Student: The target is 7-carboxy-7-deazaguanine synthase, from bacteria.

Target sequence: MESDFIKISEIFVSIQGEGDSVGRLALFIRVQGCPLDCVWCDTRYSTSFEGGEKKSTEELSNIIKEFSKSKGGMIVFTGGEPLFYQDAISETLRMYSPNHVEFETSGIYLPSESIRRFKFNVSPKLSNAKLSGGESMYKKIYENLKEFTNLNSIFKFVISNECELNEVIEIQEKYNLPKERVFLMPEGVSLEEIVNKSKFIIPFCLEHGFNYSPRLQIILGIK

Starting minibinder sequence: MFSFRTPEDRRRALEAIAEALEKIEDEEPRKIGALLALTVATHYLKRDGFVDEAKEVLERILDQL

This is the structural model for those sequences.
């Protein structure tokens, strides 16, 4: 097992623009590789398992430590799919454990015991993702949702069209997702796209007791 | 943040935000401001009893999109 290194697409400092940690300073660690092929993925450069740069767990731990001590922000593992590397991430965090760690994950993998104490921004995939694995891939993702409700998790759904809002209700009810942990996020890469979709997403959130997730990085033009 | 204030204080703050947004002529800053305000509002306005009082103000802010 190659738990001594992680393939990294990029590492950068920015503001968390999505979910319930919006506005917080973060070190983003984008891993390389994702088993999914969502058609709307806005970080497609990080989905191939053949790309990226190998970093040892010790090297990554030192990067995290330097950021945490100098800036005091949080650590966000994103990607690709960061839980693909969860053994190496667990070792990295054993060497230096910052106070605030978030995982941005599809939910395709369950976190191991060693990382379950952290926060999970789970983005279950709706039919708009058009996953090539079809129904079996969606089933695998959705079967994990109940376990994530037992963790420190939010559930962030990417919404392209108004009809998908019914799909969210069905999932929320079937898997008993607490409404206060459901976030609806507009799909899009421009202010215009975000605004147009937010016009139907926000009223729906207010009606059903869900949260609206912005995409600050897009509407403010930051990385 | 709306911490430590009464529900009425929070409603009045949202009214002031709505009024400010309505005066912004430049479309893009107005829409960005409205999205930011609605983000904060949806995180704090889901509690029972308060949502009904703030709904009209939230609709005013939504109209700025």
């Amino acid at each position: 097992m190659e738990s001594d290194f992680i393939k990294i697409s990029e590492i950068f400092v920015s503001i968390q623009g999505e979910g319930d940690s919006v506005g917080r300073l973060a070190l983003f660690i984008r891993v390389q590789g994702c088993p999914l092929d969502c058609v709307w993925c806005d970080t497609r450069y990080s989905t191939s398992f053949e790309g990226g740069e190998k970093k040892s767990t010790e090297e990554l731990s030192n990067i995290i430590k330097e950021f945490s001590k100098s800036k005091g922000g949080m650590i966000v593992f994103t990607g690709g799919e960061p839980l693909f590397y969860q053994d190496a991430i667990s070792e990295t965090l054993r060497m230096y454990s910052p106070n605030h760690v978030e995982f941005e994950t599809s939910g395709i993998y369950l976190p191991s015991e060693s990382i379950r104490r952290f926060k999970f921004n789970v983005s279950p995939k709706l039919s708009n993702a058009k996953l090539s694995g079809g129904e079996s891939m969606y089933k695998k993702i959705y079967e994990n949702l109940k376990e994530f409700t037992n963790l420190n998790s939010i559930f962030k759904f990417v919404i392209s069209n108004e009809c998908e809002l019914n799909e969210v209700i069905e999932i929320q009810e079937k898997y008993n997702l607490p409404k206060e942990r459901v976030f609806l996020m507009p799909e899009g890469v421009s202010l215009e796209e975000i605004v147009n979709k937010s016009k139907f997403i926000i009223p729906f959130c207010l009606e059903h007791g869900f949260n609206y997730s912005p995409r600050l990085q897009i509407i403010l033009g930051i990385k | 943040m709306f911490s430590f204030r009464t529900p009425e204080d929070r409603r009045r703050a949202l009214e002031a935000i709505a009024e400010a947004l309505e005066k912004i002529e430049d479309e893009e800053p107005r829409k960005i401001g409205a999205l930011l305000a609605l983000t904060v509002a949806t995180h704090y306005l889901k509690r029972d009893g308060f949502v009904d009082e703030a709904k009209e103000v939230l609709e005013r802010i939504l109209d700025q999109l």

All structures and binding outcomes here are computed predictions, and none comes from an assay.

The first round puts T39M and L58Y into the binder. Is that a predicted gain, loss or neutral change?

Tutor: A large predicted loss. T39, in the binder's second helix, rests against target P214, and L58, in the third, against target L206. The variant has no reliable bound pose. Both replacements are bigger, so crowding is plausible, though either could be responsible.

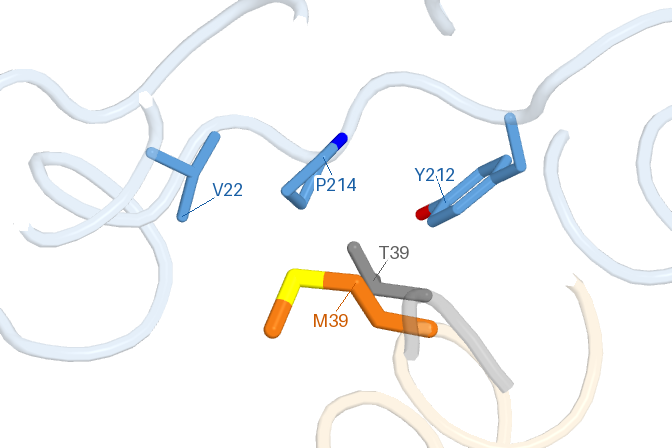
T39M near target Y212 and P214, with the old side chain gray, the new one orange and target residues blue. Dashes in these pictures mark polar contacts in a single prediction; some don't hold up in repeat predictions, and the text doesn't count them.

Student: Claim: K31E with L65V is predicted to bind better than the parent sequence. Agree or disagree?

Tutor: Disagree; it is predicted to bind worse. Binder K31 lies against target V195, and L65, at the binder's tail, against target S198 and K199. The variant cannot be placed with confidence. Reversing the charge or shortening the tail's side chain may weaken the cover over this target helix.

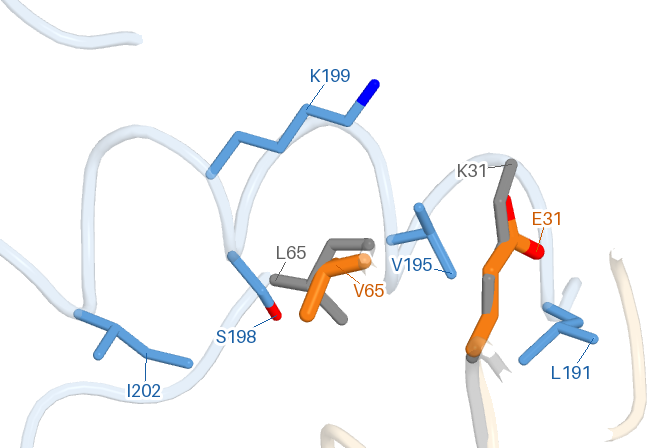
L65V and K31E beside target V195, S198 and K199.

Student: Assume H43R is introduced. Is binding predicted to drop?

Tutor: No, it is predicted to rise. In the second helix, H43 touches target F183, whereas arginine reaches target D20. Binder T39 also picks up target Y212. A long, positive side chain probably suits that acidic loop, and since this mutation comes alone, it earns the credit. H43R enters the parent sequence.

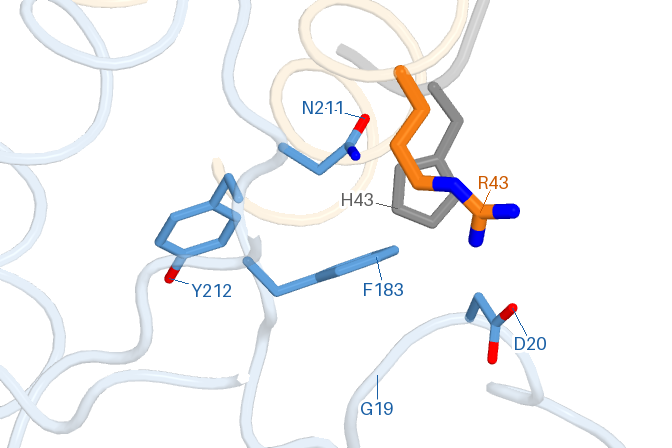
H43R with target D20, F183 and N211.

Student: Will F2L, K31Q, K46Q and L62I let the binder engage the target more strongly?

Tutor: No, about as strongly in the prediction. Binder position 2 has no lasting contact either way. Q31 still meets target V195, and I62 still meets target I202 and P203. Q46 stays against target G209 but trades lysine's hydrogen bond to target N211 for one to the F210 backbone. Binder T39 loses target Y212. Mostly, similar contacts replace old ones, and the parent sequence stays.

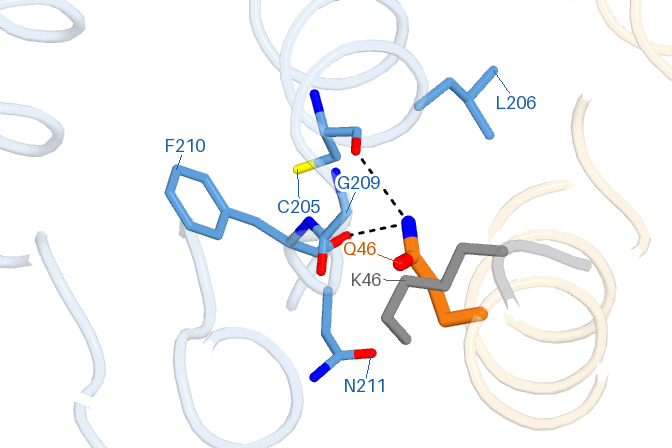
K46Q beside target G209, F210 and N211.

Student: Give a verdict on A41K with L62Y: is predicted binding tighter, looser or the same?

Tutor: Much looser, with no dependable modelled pose. Binder A41 only grazes target L206, while L62 sits on target I202 and P203. Lysine may bring an unwelcome charge near that hydrophobic patch, and tyrosine may be too bulky for it.

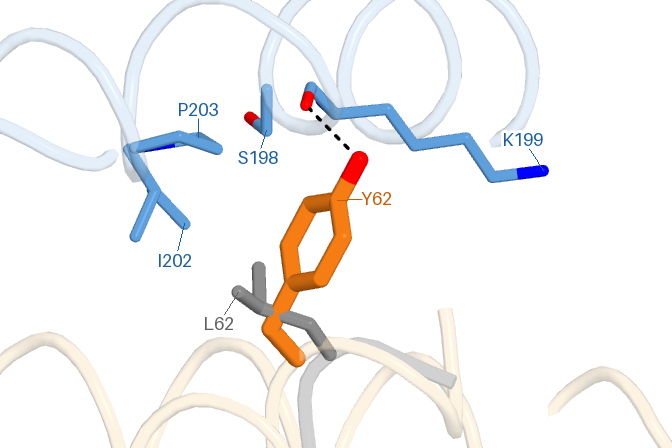
L62Y near target I202 and P203.

Student: Label I32V, R43I, L62I and L65V together: gain, loss or neutral?

Tutor: A large predicted loss, with no convincing placement. In the parent sequence, I32 touches target L191 and I219, R43 target D20, L62 target I202 and P203, and L65 target K199. Isoleucine lacks arginine's reach and charge, and both valines shorten a contacting side chain. L62I appeared in a neutral set earlier, so the others are likelier causes.

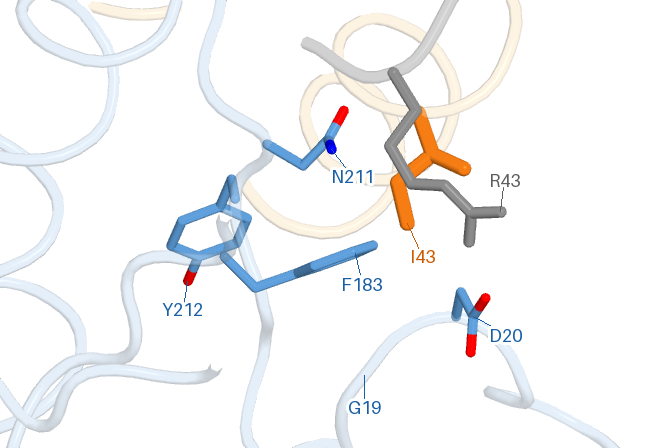
R43I with target D20, F183 and N211.

Student: Claim: L35F with L36Y improves predicted binding. Do you agree?

Tutor: I disagree; predicted binding is far worse. In the second helix, L35 leans on target I219, and L36 just brushes target L216 and I219. No trustworthy complex emerges. The surface is hydrophobic, but neighboring aromatic rings may need more room than it offers.

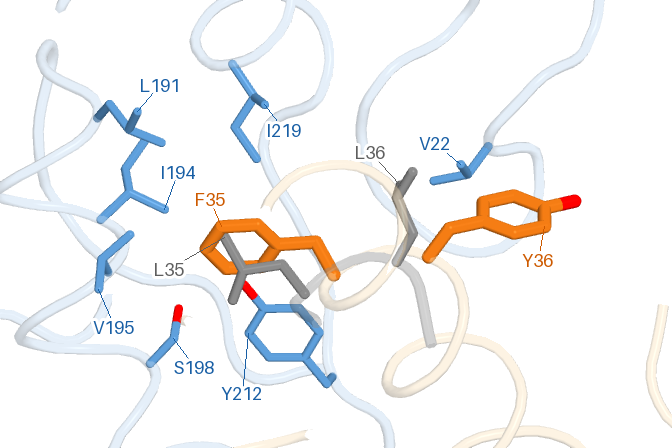
L35F and L36Y near target Y212 and I219.

Student: Suppose E28A and L65W go in. Is binding predicted to drop?

Tutor: Yes, steeply. Binder E28 lies against target L191, and L65 against target K199. Alanine removes most of one side chain, while tryptophan greatly enlarges the other. The variant's pose is too uncertain to show which matters.

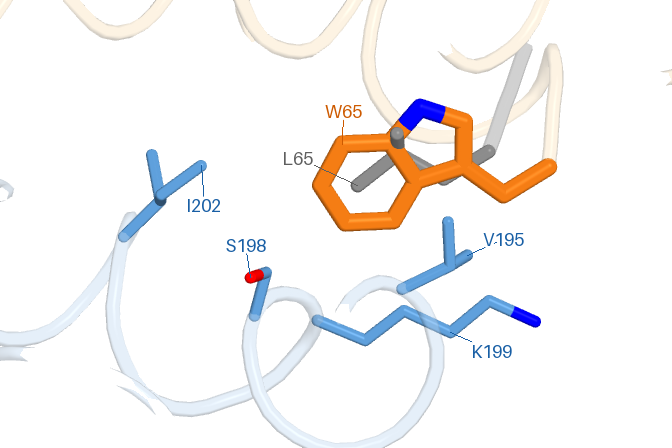
L65W beside target S198, K199 and I202.

Student: Will T42I, K46N, D48K and K55R give stronger engagement?

Tutor: Yes, stronger in the prediction. Binder T42 touches target C205, L206 and Y212 and hydrogen-bonds to the Y212 backbone; isoleucine keeps only L206. N46 retains lysine's contact with target G209 and hydrogen bond to N211, and adds a bond to the F210 backbone. Position 48 makes no lasting contact before or after.

In the third helix, K55 has no steady partner, but R55 lies against target L206 and hydrogen-bonds to its backbone. Target Y212 also gains binder L35 and loses binder T39. The new hydrogen bonds may outweigh the lost one, though no mutation is isolated. All four join the parent sequence.

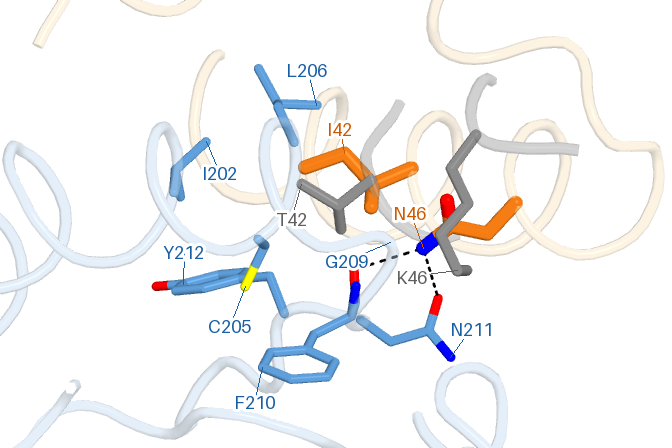
T42I and K46N among target L206, G209, F210, N211 and Y212.

Student: Your verdict on P29E: tighter, looser or the same?

Tutor: Looser, by prediction. Neither residue at binder position 29 makes lasting contact with the target, so contacts do not explain this. Proline might help shape the start of the second helix.

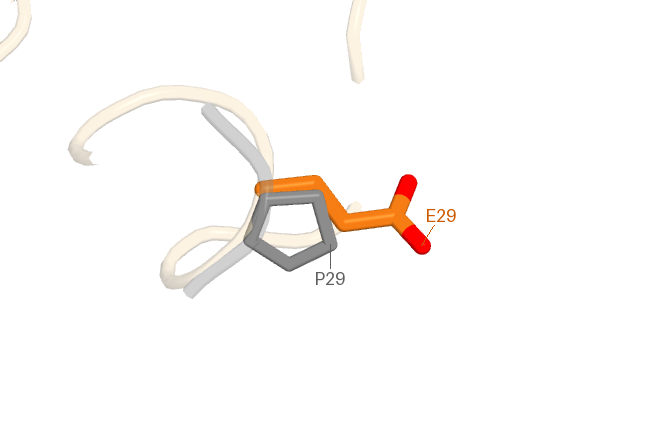
P29E, with no target residue close enough to be drawn.

Student: How would you label E28R, I32E, L35Y and I42L: gain, loss or neutral?

Tutor: A large predicted loss. In the parent sequence, E28 and I32 meet target L191, L35 meets target Y212 and I219, and I42 meets target L206. The variant finds no reliable pose. Glutamate at 32 puts a charge against hydrophobic surface, a plausible cost, but the charge reversal at 28 and the reshaping at 35 and 42 could contribute.

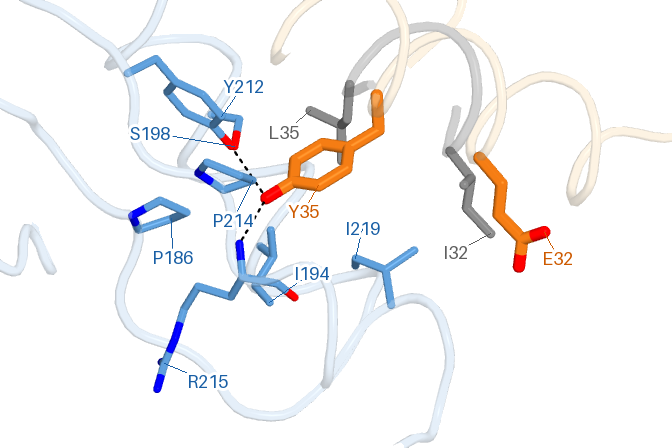
L35Y and I32E near target Y212, P214 and I219.

Student: Claim: R5K with A54N makes a better predicted binder than the parent sequence. Agree or disagree?

Tutor: Agree, it is predicted to bind better. Neither position 5, in a binder loop, nor 54, in the third helix, steadily touches the target before or after. However, binder R55 gains a salt bridge with target E207. The neighboring N54 may influence how R55 sits, but that is an inference. Both mutations are carried forward.

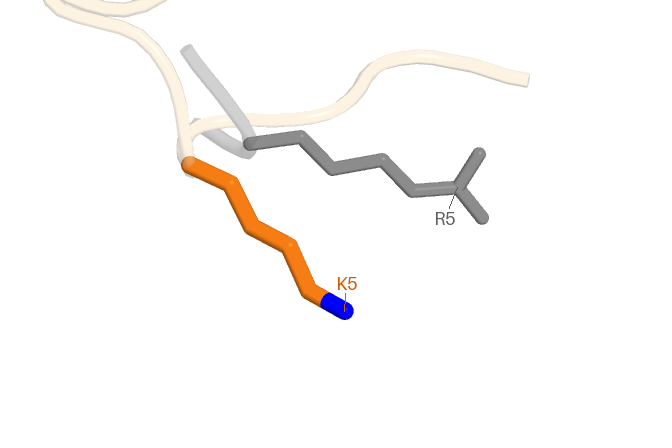
R5K, with no target residue near enough to appear.

Student: Assume L38A, I42K, R43Q and E59D are introduced. Does predicted binding drop?

Tutor: Yes, sharply, and the pose becomes unreliable. Binder L38 covers target I202, I42 covers target L206, and E59 only skims L206. R43 by now touches target D20, F183 and N211 and hydrogen-bonds to the D20 backbone. The set shrinks one hydrophobic contact, puts a charge into another and removes the positive charge near D20, any of which could hurt.

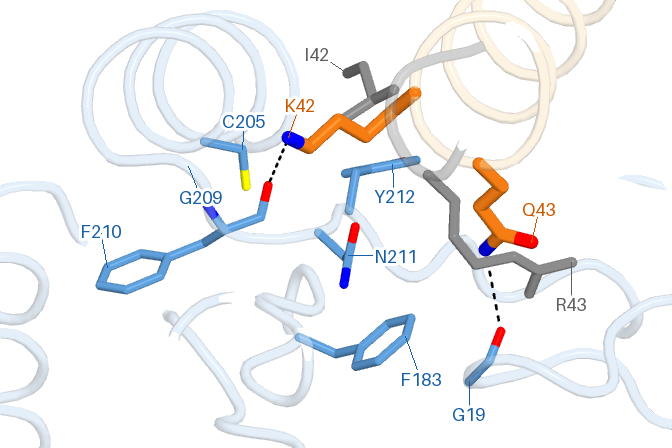
R43Q and I42K near target F183, N211 and Y212.

Student: Will K31Q, I32G, I42M and L62I strengthen the hold on the target?

Tutor: No, the predicted hold is far weaker. Q31 keeps target V195, and M42 adds target C205 and Y212 to L206. But I32 touches target L191 and L220, whereas glycine only grazes I219, and I62 keeps target I202 while losing P203. Binder N46 loses target G209 and its bond to the F210 backbone, and R55 stops resting on target L206. Glycine is a reasonable suspect, since it removes a hydrophobic side chain and tends to destabilize helices.

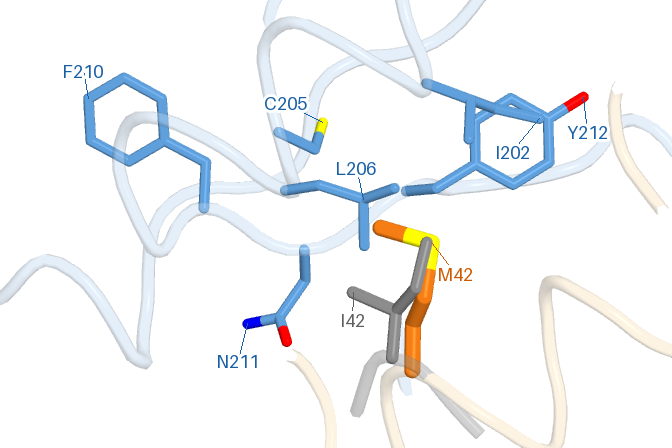
I42M among target C205, L206 and Y212.

Student: Give a verdict on E28G, R43D, D52Y and L62F: tighter, looser or the same?

Tutor: Predicted to be much looser. G28 retains only a trace of glutamate's contact with target L191. D43 gives up arginine's contacts with target D20 and F183 and scarcely reaches N211, perhaps because it is short and D20 repels it. Y52 loses aspartate's faint contact with target L206. F62 adds target K199 to I202 and P203, but binder R55 no longer rests on L206 or pairs with E207.

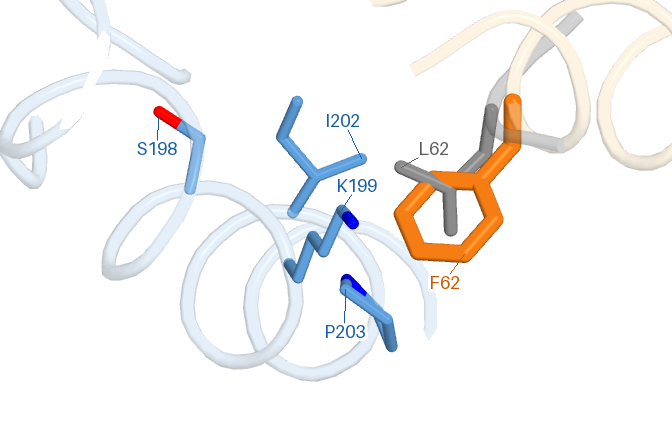
L62F beside target K199, I202 and P203.

Student: Label I42R with L58F as gain, loss or neutral.

Tutor: A large predicted loss. R42 abandons isoleucine's partner, target L206, to touch target D20 and hydrogen-bond to its backbone. Binder R43 meanwhile loses D20 and F183. F58 stays on L206, as leucine did, and binder L45 joins it. The new arginine seems to displace the existing one, though L58F may share the blame.

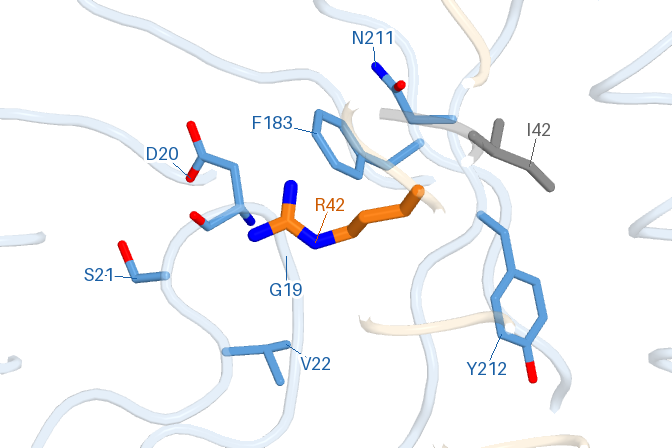
I42R near target D20, F183 and Y212.

Student: Claim: T39I, R43D, N46Y and L65T improve predicted binding. Agree or disagree?

Tutor: Disagree; it is predicted to be far worse, with no credible pose. Binder T39 rests on target P214, and L65 on target K199. R43 holds target D20, while N46 hydrogen-bonds to target N211 and the G209 and F210 backbone. Aspartate brings a like charge toward D20, and tyrosine probably cannot reproduce asparagine's compact bonding. The changes at 39 and 65 could also matter.

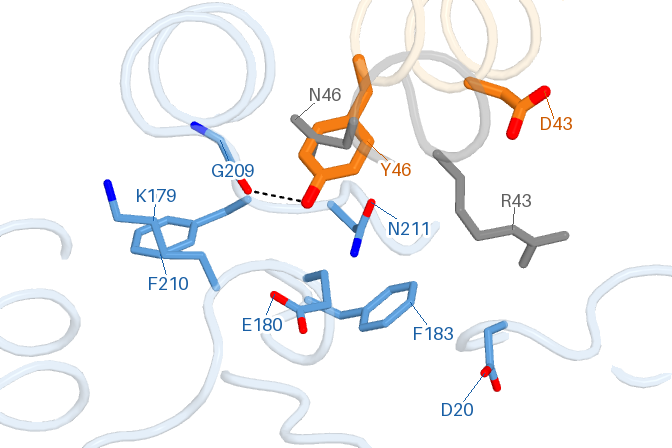
N46Y and R43D near target D20, G209, F210 and N211.

Student: Which design comes out best overall?

Tutor: The one carrying R5K, T42I, H43R, K46N, D48K, A54N and K55R. It is predicted to bind far better than the start, with a confidently modelled interface.

Final sequence: MFSFKTPEDRRRALEAIAEALEKIEDEEPRKIGALLALTVAIRYLNRKGFVDENREVLERILDQL

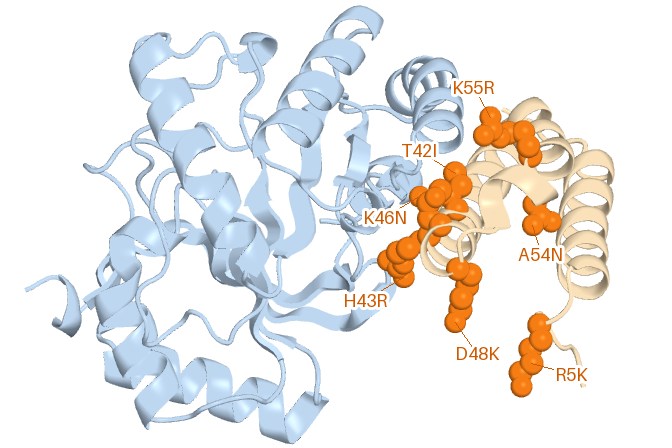
The final complex, with the target pale blue, the binder pale orange and side chains that differ from the start as orange spheres.

Student: What does this target want from a binder?

Tutor: The predictions favor mostly mid-sized aliphatic side chains over its hydrophobic surface. Binder I32 covers target L191 and L220, L35 covers Y212 and I219, and L38 and L62 cover I202. Binder I42, V51 and L58 gather around target L206. Binder E28, K31, T39 and L65 add contacts with target L191, V195, P214 and K199, respectively.

They also favor specific polar partners: arginine at 43 for target D20, asparagine at 46 for the target's G209 to N211 stretch, and arginine at 55 for the L206 backbone and E207. Of these, only R43 is supported by a mutation made alone.

The predictions favor keeping P29 and avoiding aromatics at 35, 58, 62 and 65, charges at 32 and 42, very small residues at 28, 32 and 38, and aspartate at 43. Apart from P29, those cautions come from combined mutations, so each is tentative.